Mutating a minibinder against an NlpC/P60 domain protein

The target was an NlpC/P60 domain-containing protein from Lactobacillales.

Target sequence: MFRKRSFLYLLAALYTVAALAFPAQAIHAKGKGTIASIPASDQNAHLPFKTATTKRQAILTTANDLIGIPYVWGGNDLSGFDCSGFIEYIFKSNGLYMPRTTNQQQYFGQPVDLNNVQPGDLYFFEEDNQVYHVALALEDGYYLHAPSPGKAVSYGHVGRFAPQFANRVINDL

Starting binder sequence: MNFSKEEKKVIAELMVEFLMEYGAEAASSEEGKKEFAEIVREEGGVDISDEDVEKLFKKYRKHPIHFFYKMGLKPQ

Modelled complex:
């Protein structure tokens, strides 16, 4: 191969720049821009802005903001993602632990029946007892994922490509 | 297709590079088919026909995620 440059990597960099152009929100708790907050230490699993529902929304918001970032085999940053790298990134960006690999992620959290999946759960795709893909569950059988080389972070649906099991990875501590 | 396990892996690795460089649309064009066949022969040392490339591209288009697993590549 004599022409295996780098246009996809350049495109990933361009998508990263476009994603960074998305406006950040400013949050004022009250009055003159005073931020009412509790110290950031999590000693009693009580965070004023990080309940289980808030964690789900933060994960979903981060994942949605990454739509269009190219699939990159082995990728786990804004230059590009593979399937488990996308999942790792959205969780770690929100201060939540997530293992790097699909093989590790399949054991993370607790099993959930496919009929009881909630937005923020993980779908796993398996054949012959080997997990080969992971996606972030949304409502109504939709999911977000980094699907495969040549594609980008995008929506999928269980009716078109069905997972075999799911884990709940955001707890209501 | 009658490729060895080792040949399938070489083809799949080259296909990953090809699709990352040119996008999924390249797997739907005559230009993409011929370019990929040349890459596999020249870079991979695997004798591949245009018919075999079309079969691979068809499988990729139908099930892009499952295709690479079946070719012997597992994502991290």

All structures and binding changes described here came from a model's predictions for each variant, not from measurement.

Round 1. The binder received Met20Gln and Tyr22Ser. Met20, in its first helix, had rested against target Val72 and Pro149, while Tyr22 only grazed target Arg3 and Leu8. The pair was predicted to stabilize the complex and was kept in the working design. In a shifted pose, Gln20 still touched Val72 and hydrogen-bonded to the backbone of target Trp73, while Ser22 made no lasting contact. The new amide bond may explain the gain, though neither mutation was tested alone.

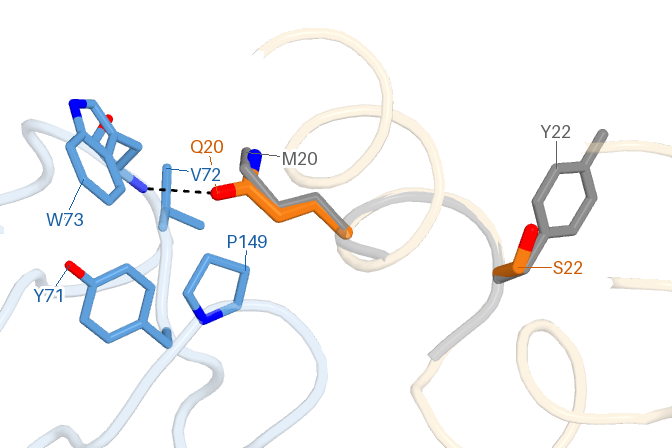
Met20Gln and Tyr22Ser near target Val72, Trp73 and Pro149, with the old binder overlaid on the new pose, old side chains in gray, new ones in orange and target residues in blue. Dashes in these pictures mark polar contacts in a single prediction; the text counts only contacts that most of the models share.

Round 2. Tyr69Lys replaced a fifth-helix ring that lay against target Glu127, Gln130 and Tyr132 and hydrogen-bonded to the Glu127 backbone. Predicted affinity was far lower, and the mutation was dropped. The binder could no longer be placed reliably. A positive charge near a glutamate apparently could not make up for tyrosine's broad face and hydroxyl.

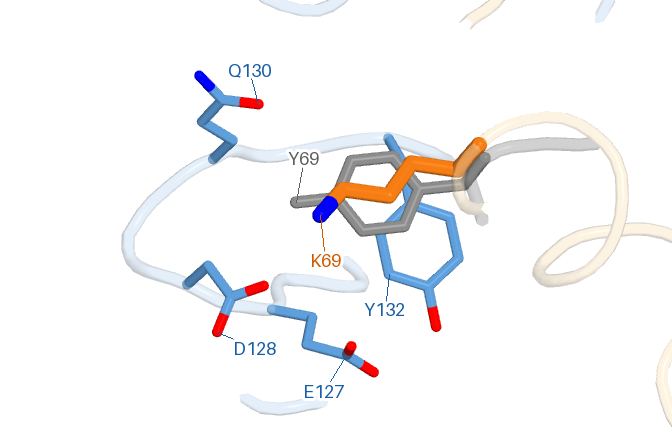
Tyr69Lys beside target Glu127, Gln130 and Tyr132.

Round 3. Ala24Glu, Lys70Phe and Gln76Glu came together. Binder Ala24 had shared a backbone hydrogen bond with target Gly150, Lys70 had formed a salt bridge with target Glu127, and the backbone of the terminal Gln76 had bonded to target Ser84 and Thr102. The set was predicted to be very harmful and was discarded. The pose moved, and although Glu24 paired with target Lys151, the bonds to Gly150 and Ser84 and the Lys70 bridge disappeared. Extra negative charge near target Asp82 may have contributed, but no mutation was isolated.

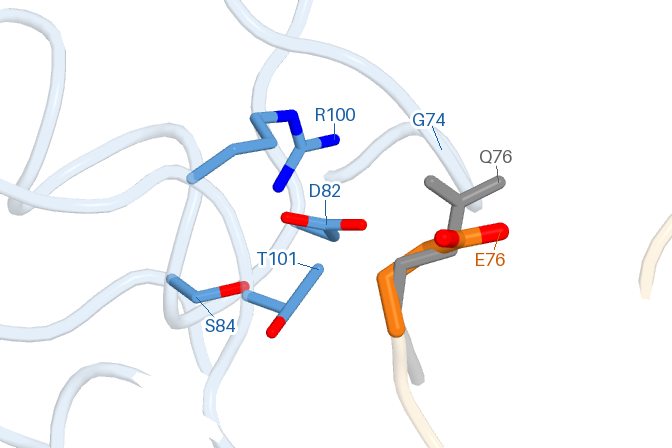
Gln76Glu among target Asp82, Ser84 and Arg100.

Round 4. Lys62Asn altered a fourth-helix residue with no consistent target contact. It was predicted to be harmless but offered no advantage, so it was not kept. Asn62 found no partner either, which probably explains the indifference, although binder Phe68 picked up contact with target Trp73.

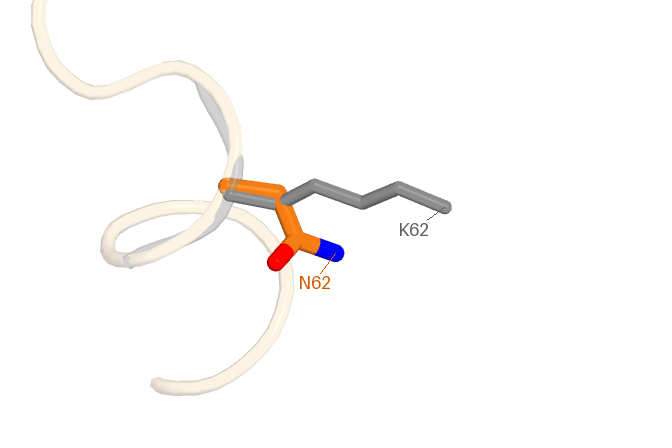
Lys62Asn, with the old binder overlaid on the new pose and no target residue near enough to draw.

Round 5. Pro75Asp changed a residue in the binder's tail that sat against target Cys83 and Tyr132. Predicted affinity fell, and proline stayed. Asp75 lay close to target Asp82, and neighbouring binder Gln76 lost its bond to target Ser84. Repulsion between the carboxylates likely unsettled the tail.

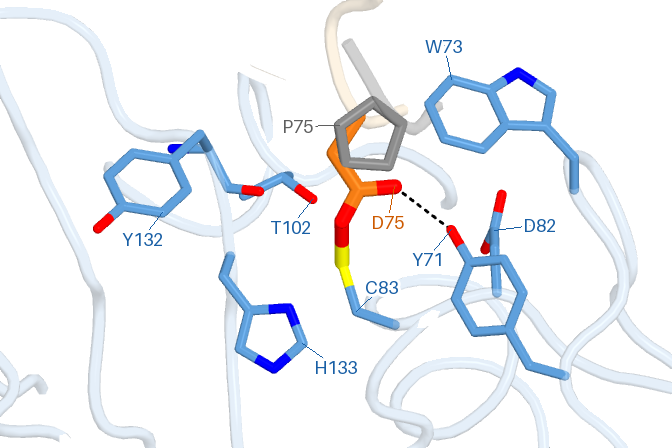
Pro75Asp near target Asp82, Cys83 and Tyr132, with the old binder overlaid on the new pose.

Round 6. Phe68Met was combined with Gln76Leu. The fifth-helix Phe68 had touched target Pro149, and the Gln76 backbone had held target Ser84 and Thr102. The combination was predicted to destabilize the complex and was set aside. Met68 met target Trp73 instead, while Leu76 kept the backbone bonds and reached target Arg100. The pose shifted, separating binder Ile65 from target Pro147 and loosening binder Tyr69 from target Glu127. That rearrangement, from either mutation, may have outweighed the added contacts.

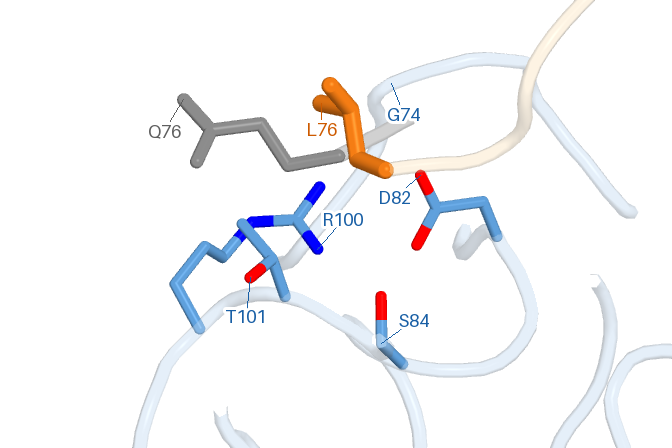
Gln76Leu beside target Ser84, Arg100 and Thr101.

Round 7. Gln20Lys, Lys62Ser and Pro75Gln were tried together. Gln20 had engaged target Val72 and Trp73, Lys62 had no regular partner, and Pro75 had touched target Cys83 and Tyr132. Predicted affinity dropped sharply, leaving the working design unchanged. Gln75 hydrogen-bonded to target Tyr71 and touched Trp73 and Cys83, but neither Lys20 nor Ser62 held the target. Losing the Gln20 bond was a plausible cause, though not a separately tested one.

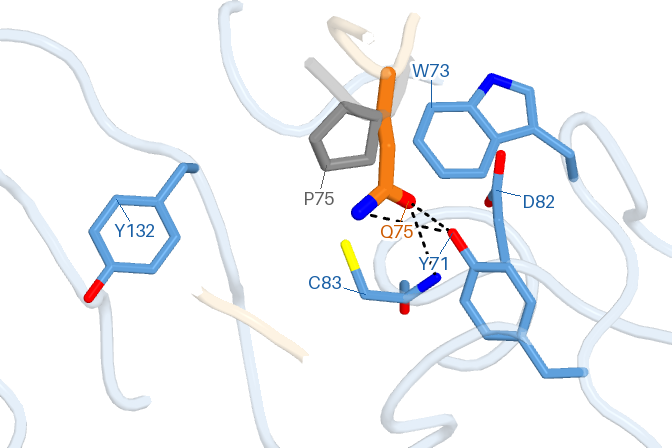
Pro75Gln near target Tyr71, Trp73 and Cys83.

Round 8. Lys74Met replaced a tail residue that only brushed target Trp73 and Gln130. The predicted effect was neutral, and lysine was retained. Met74 settled against target Gln130 and Tyr132, and binder Phe68 reached Trp73. The contacts did not explain why this extra packing brought no benefit.

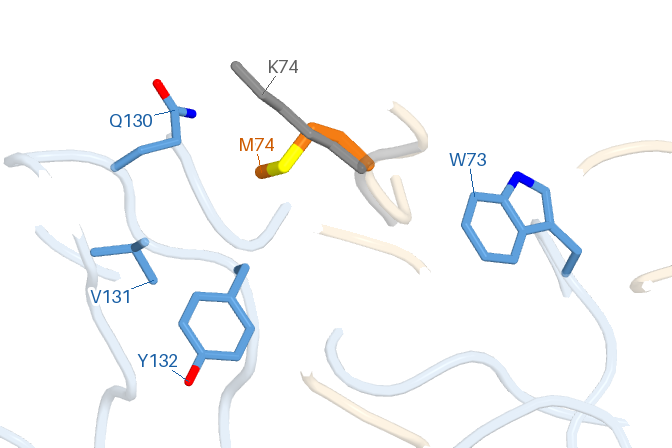
Lys74Met beside target Trp73, Gln130 and Tyr132, with the old binder overlaid on the new pose.

Round 9. Leu19Glu changed a first-helix residue that covered target Pro149 and Gly150. It was predicted to destabilize the complex severely and was rejected. No dependable binding arrangement emerged. Burying a carboxylate against proline and glycine would strip away its water without supplying a countercharge, so this spot probably needed a nonpolar side chain.

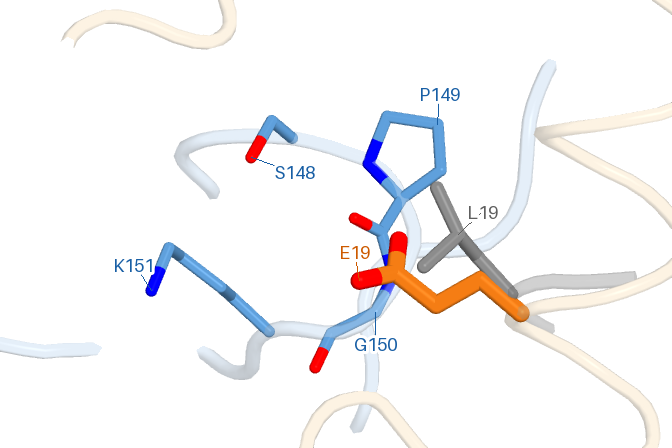
Leu19Glu near target Pro149 and Gly150, with the variant overlaid on the earlier pose.

Round 10. His63Asn altered a binder loop residue that had no persistent contact with the target. Predicted affinity was higher, and the mutation joined the working design. Asn63 lay against target Phe161, the backbone of binder Pro64 hydrogen-bonded to target Ser148, and binder Phe68 gained target Trp73. The smaller side chain may have let the whole loop seat more closely.

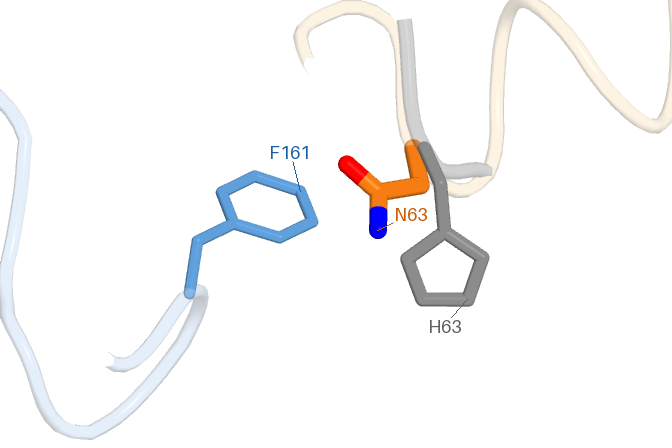
His63Asn beside target Phe161, with the old binder overlaid on the new pose.

Round 11. Leu19Asn, Ser29Asn and Leu73Asp were introduced at once. Leu19 had covered target Pro149 and Gly150, the loop residue Ser29 had no steady partner, and binder Leu73 had leaned on target Trp73. These mutations were predicted to be highly harmful, and none was kept. The binder's placement became too uncertain to read contacts. Making both leucines polar likely removed useful hydrophobic packing, consistent with round 9, but their shares could not be separated.

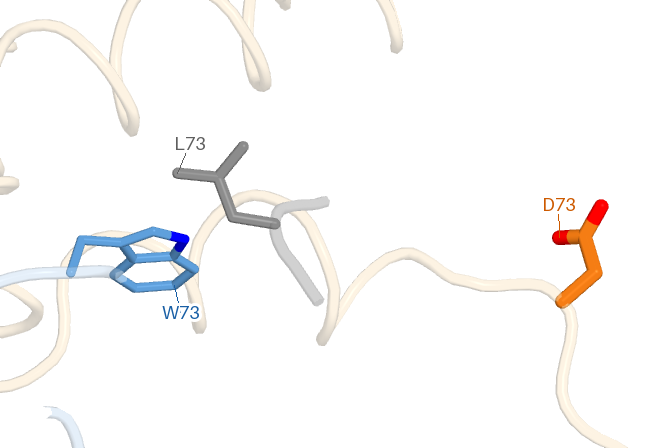
Binder Leu73Asp beside target Trp73, with the variant overlaid on the earlier pose.

Round 12. Ala26Gln accompanied Phe68Ile. Ala26, in the second helix, had made no lasting contact, whereas Phe68 spanned target Trp73 and Pro149. The variant had much lower predicted affinity and was abandoned. Gln26 stayed unengaged and Ile68 reached only Trp73. Binder Val16 also lost Trp73, Gln20 lost target Val72, and Pro64 lost its bond to target Ser148. Like methionine in round 6, isoleucine missed Pro149, suggesting that the aromatic ring fitted better, although both variants carried a second mutation.

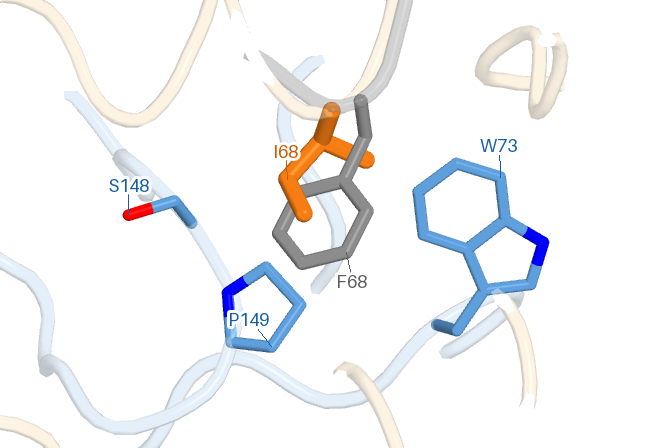
Phe68Ile near target Trp73, Ser148 and Pro149.

Round 13. Gln20Phe was paired with Tyr60Arg. Gln20 had touched target Val72 and Pro149 and bonded to the Trp73 backbone, while Tyr60, in the binder's fourth helix, had bonded to the Pro149 backbone. Strong destabilization was predicted, so the working design stood. No trustworthy pose was found. Phenylalanine's ring cannot supply glutamine's hydrogen bond, and arginine differs from tyrosine in shape and charge, so either could have been responsible.

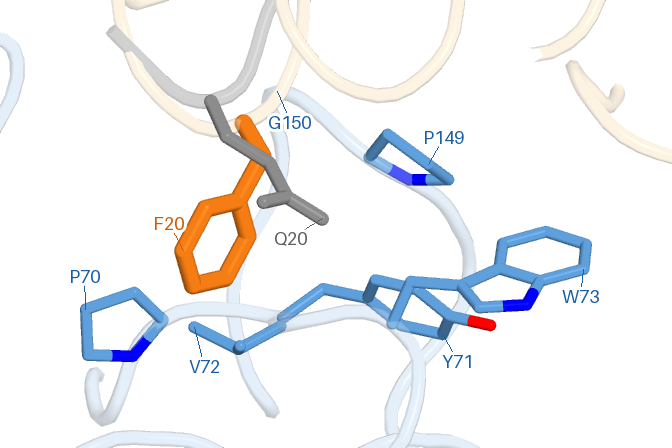
Gln20Phe near target Val72, Trp73 and Pro149, with the variant overlaid on the earlier pose.

Round 14. Lys59Leu, Ile65Met and Pro75Thr came together. In the binder, the fourth-helix Lys59 had no regular contact, the loop residue Ile65 nestled among target Phe125, His133, Pro147 and Phe161, and Pro75 touched target Tyr132. The set was predicted to be helpful and was carried forward. Leu59 remained unengaged, Met65 kept isoleucine's partners and added target His145, and Thr75 hydrogen-bonded to the Tyr132 backbone. Methionine's longer reach and threonine's uncharged hydroxyl were both plausible contributors, but neither could be credited alone.

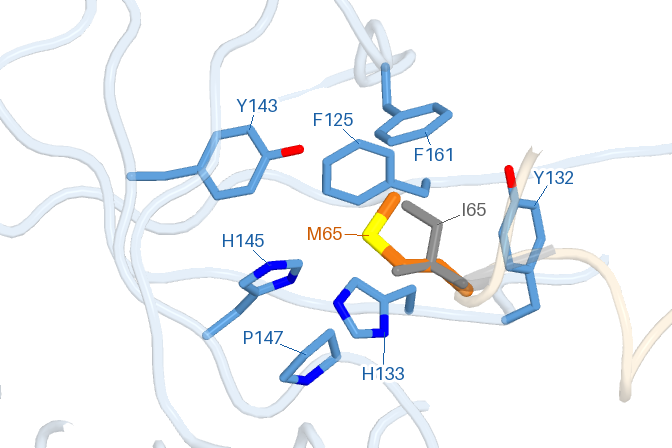
Ile65Met among target Phe125, His133, His145, Pro147 and Phe161.

Round 15. Ala24Leu and Lys70Ser changed the second-helix alanine bonded to target Gly150 and the fifth-helix lysine paired with target Glu127. Predicted affinity was about the same, and neither was adopted. Leu24 touched Gly150 without the backbone bond, Ser70 had no stable partner, and binder Gln20 lost contact with target Pro149. The lost bond and salt bridge thus seemed dispensable, which pointed to the newly introduced side chains as the likelier trouble in round 3.

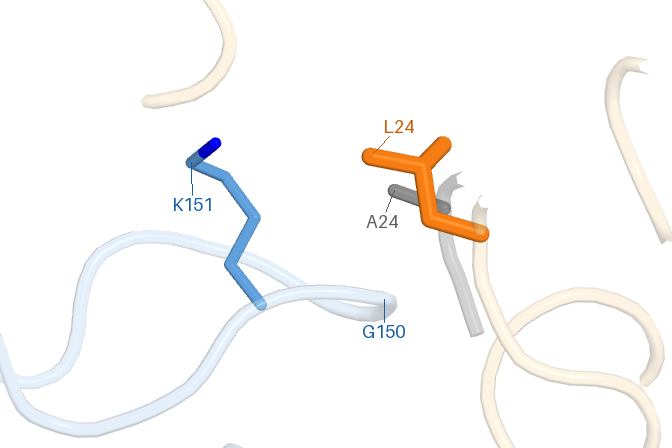
Ala24Leu beside target Gly150 and Lys151.

Round 16. Gln20Val replaced the glutamine that lay against target Val72 and Pro149 and bonded to the Trp73 backbone. It was predicted to be very harmful and was not retained. Val20 merely skimmed target Tyr71, Pro149 and Gly150, while binder Leu19 lost Gly150 and binder Pro64 lost its bond to target Ser148. Together with the methionine, lysine and phenylalanine variants, this single mutation suggested that the site favored both glutamine's length and its neutral amide.

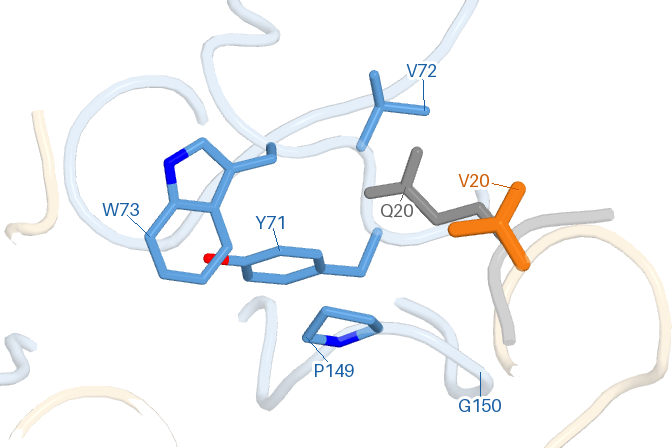
Gln20Val near target Tyr71, Val72, Trp73 and Pro149.

The best design was the one from round 14, carrying Met20Gln, Tyr22Ser, Lys59Leu, His63Asn, Ile65Met and Pro75Thr. Its predicted affinity was far higher than the starting binder's, and its interface was modelled with confidence.

Final binder sequence: MNFSKEEKKVIAELMVEFLQESGAEAASSEEGKKEFAEIVREEGGVDISDEDVEKLFKLYRKNPMHFFYKMGLKTQ

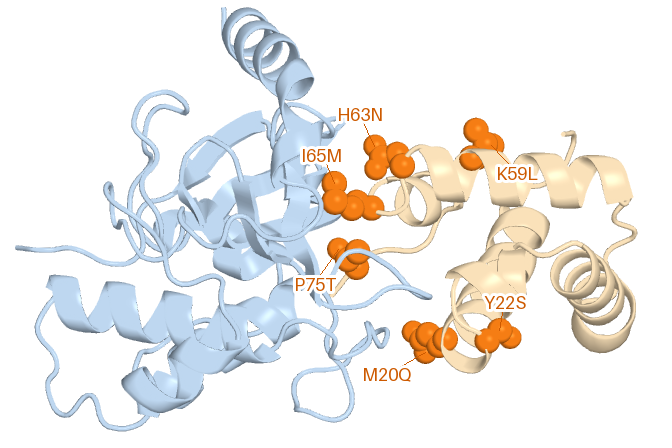
The whole final complex, with the target in pale blue, the binder in pale orange and side chains that differ from the start as orange spheres.

The predictions favored a binder that covered target Trp73 and Pro149 with hydrophobic side chains, supplied by Val16, Leu19, Leu73 and the aromatic Phe68. They also favored neutral hydrogen bonds to the target's backbone, from binder Gln20, Tyr60, Tyr69 and Thr75. Single mutations made the strongest case for keeping Leu19, Gln20 and Tyr69. In the binder's loop, the compact Asn63 suited target Phe161, and a hydrophobic residue such as Met65 fitted the adjoining ring-rich patch, while binder Gln76 held target Ser84 and Thr102 through its backbone. Binder positions 24, 62, 70 and 74 tolerated some change. The predictions argued against charge at binder position 19, a short side chain at 20, lysine at 69, and acidic tail residues near target Asp82.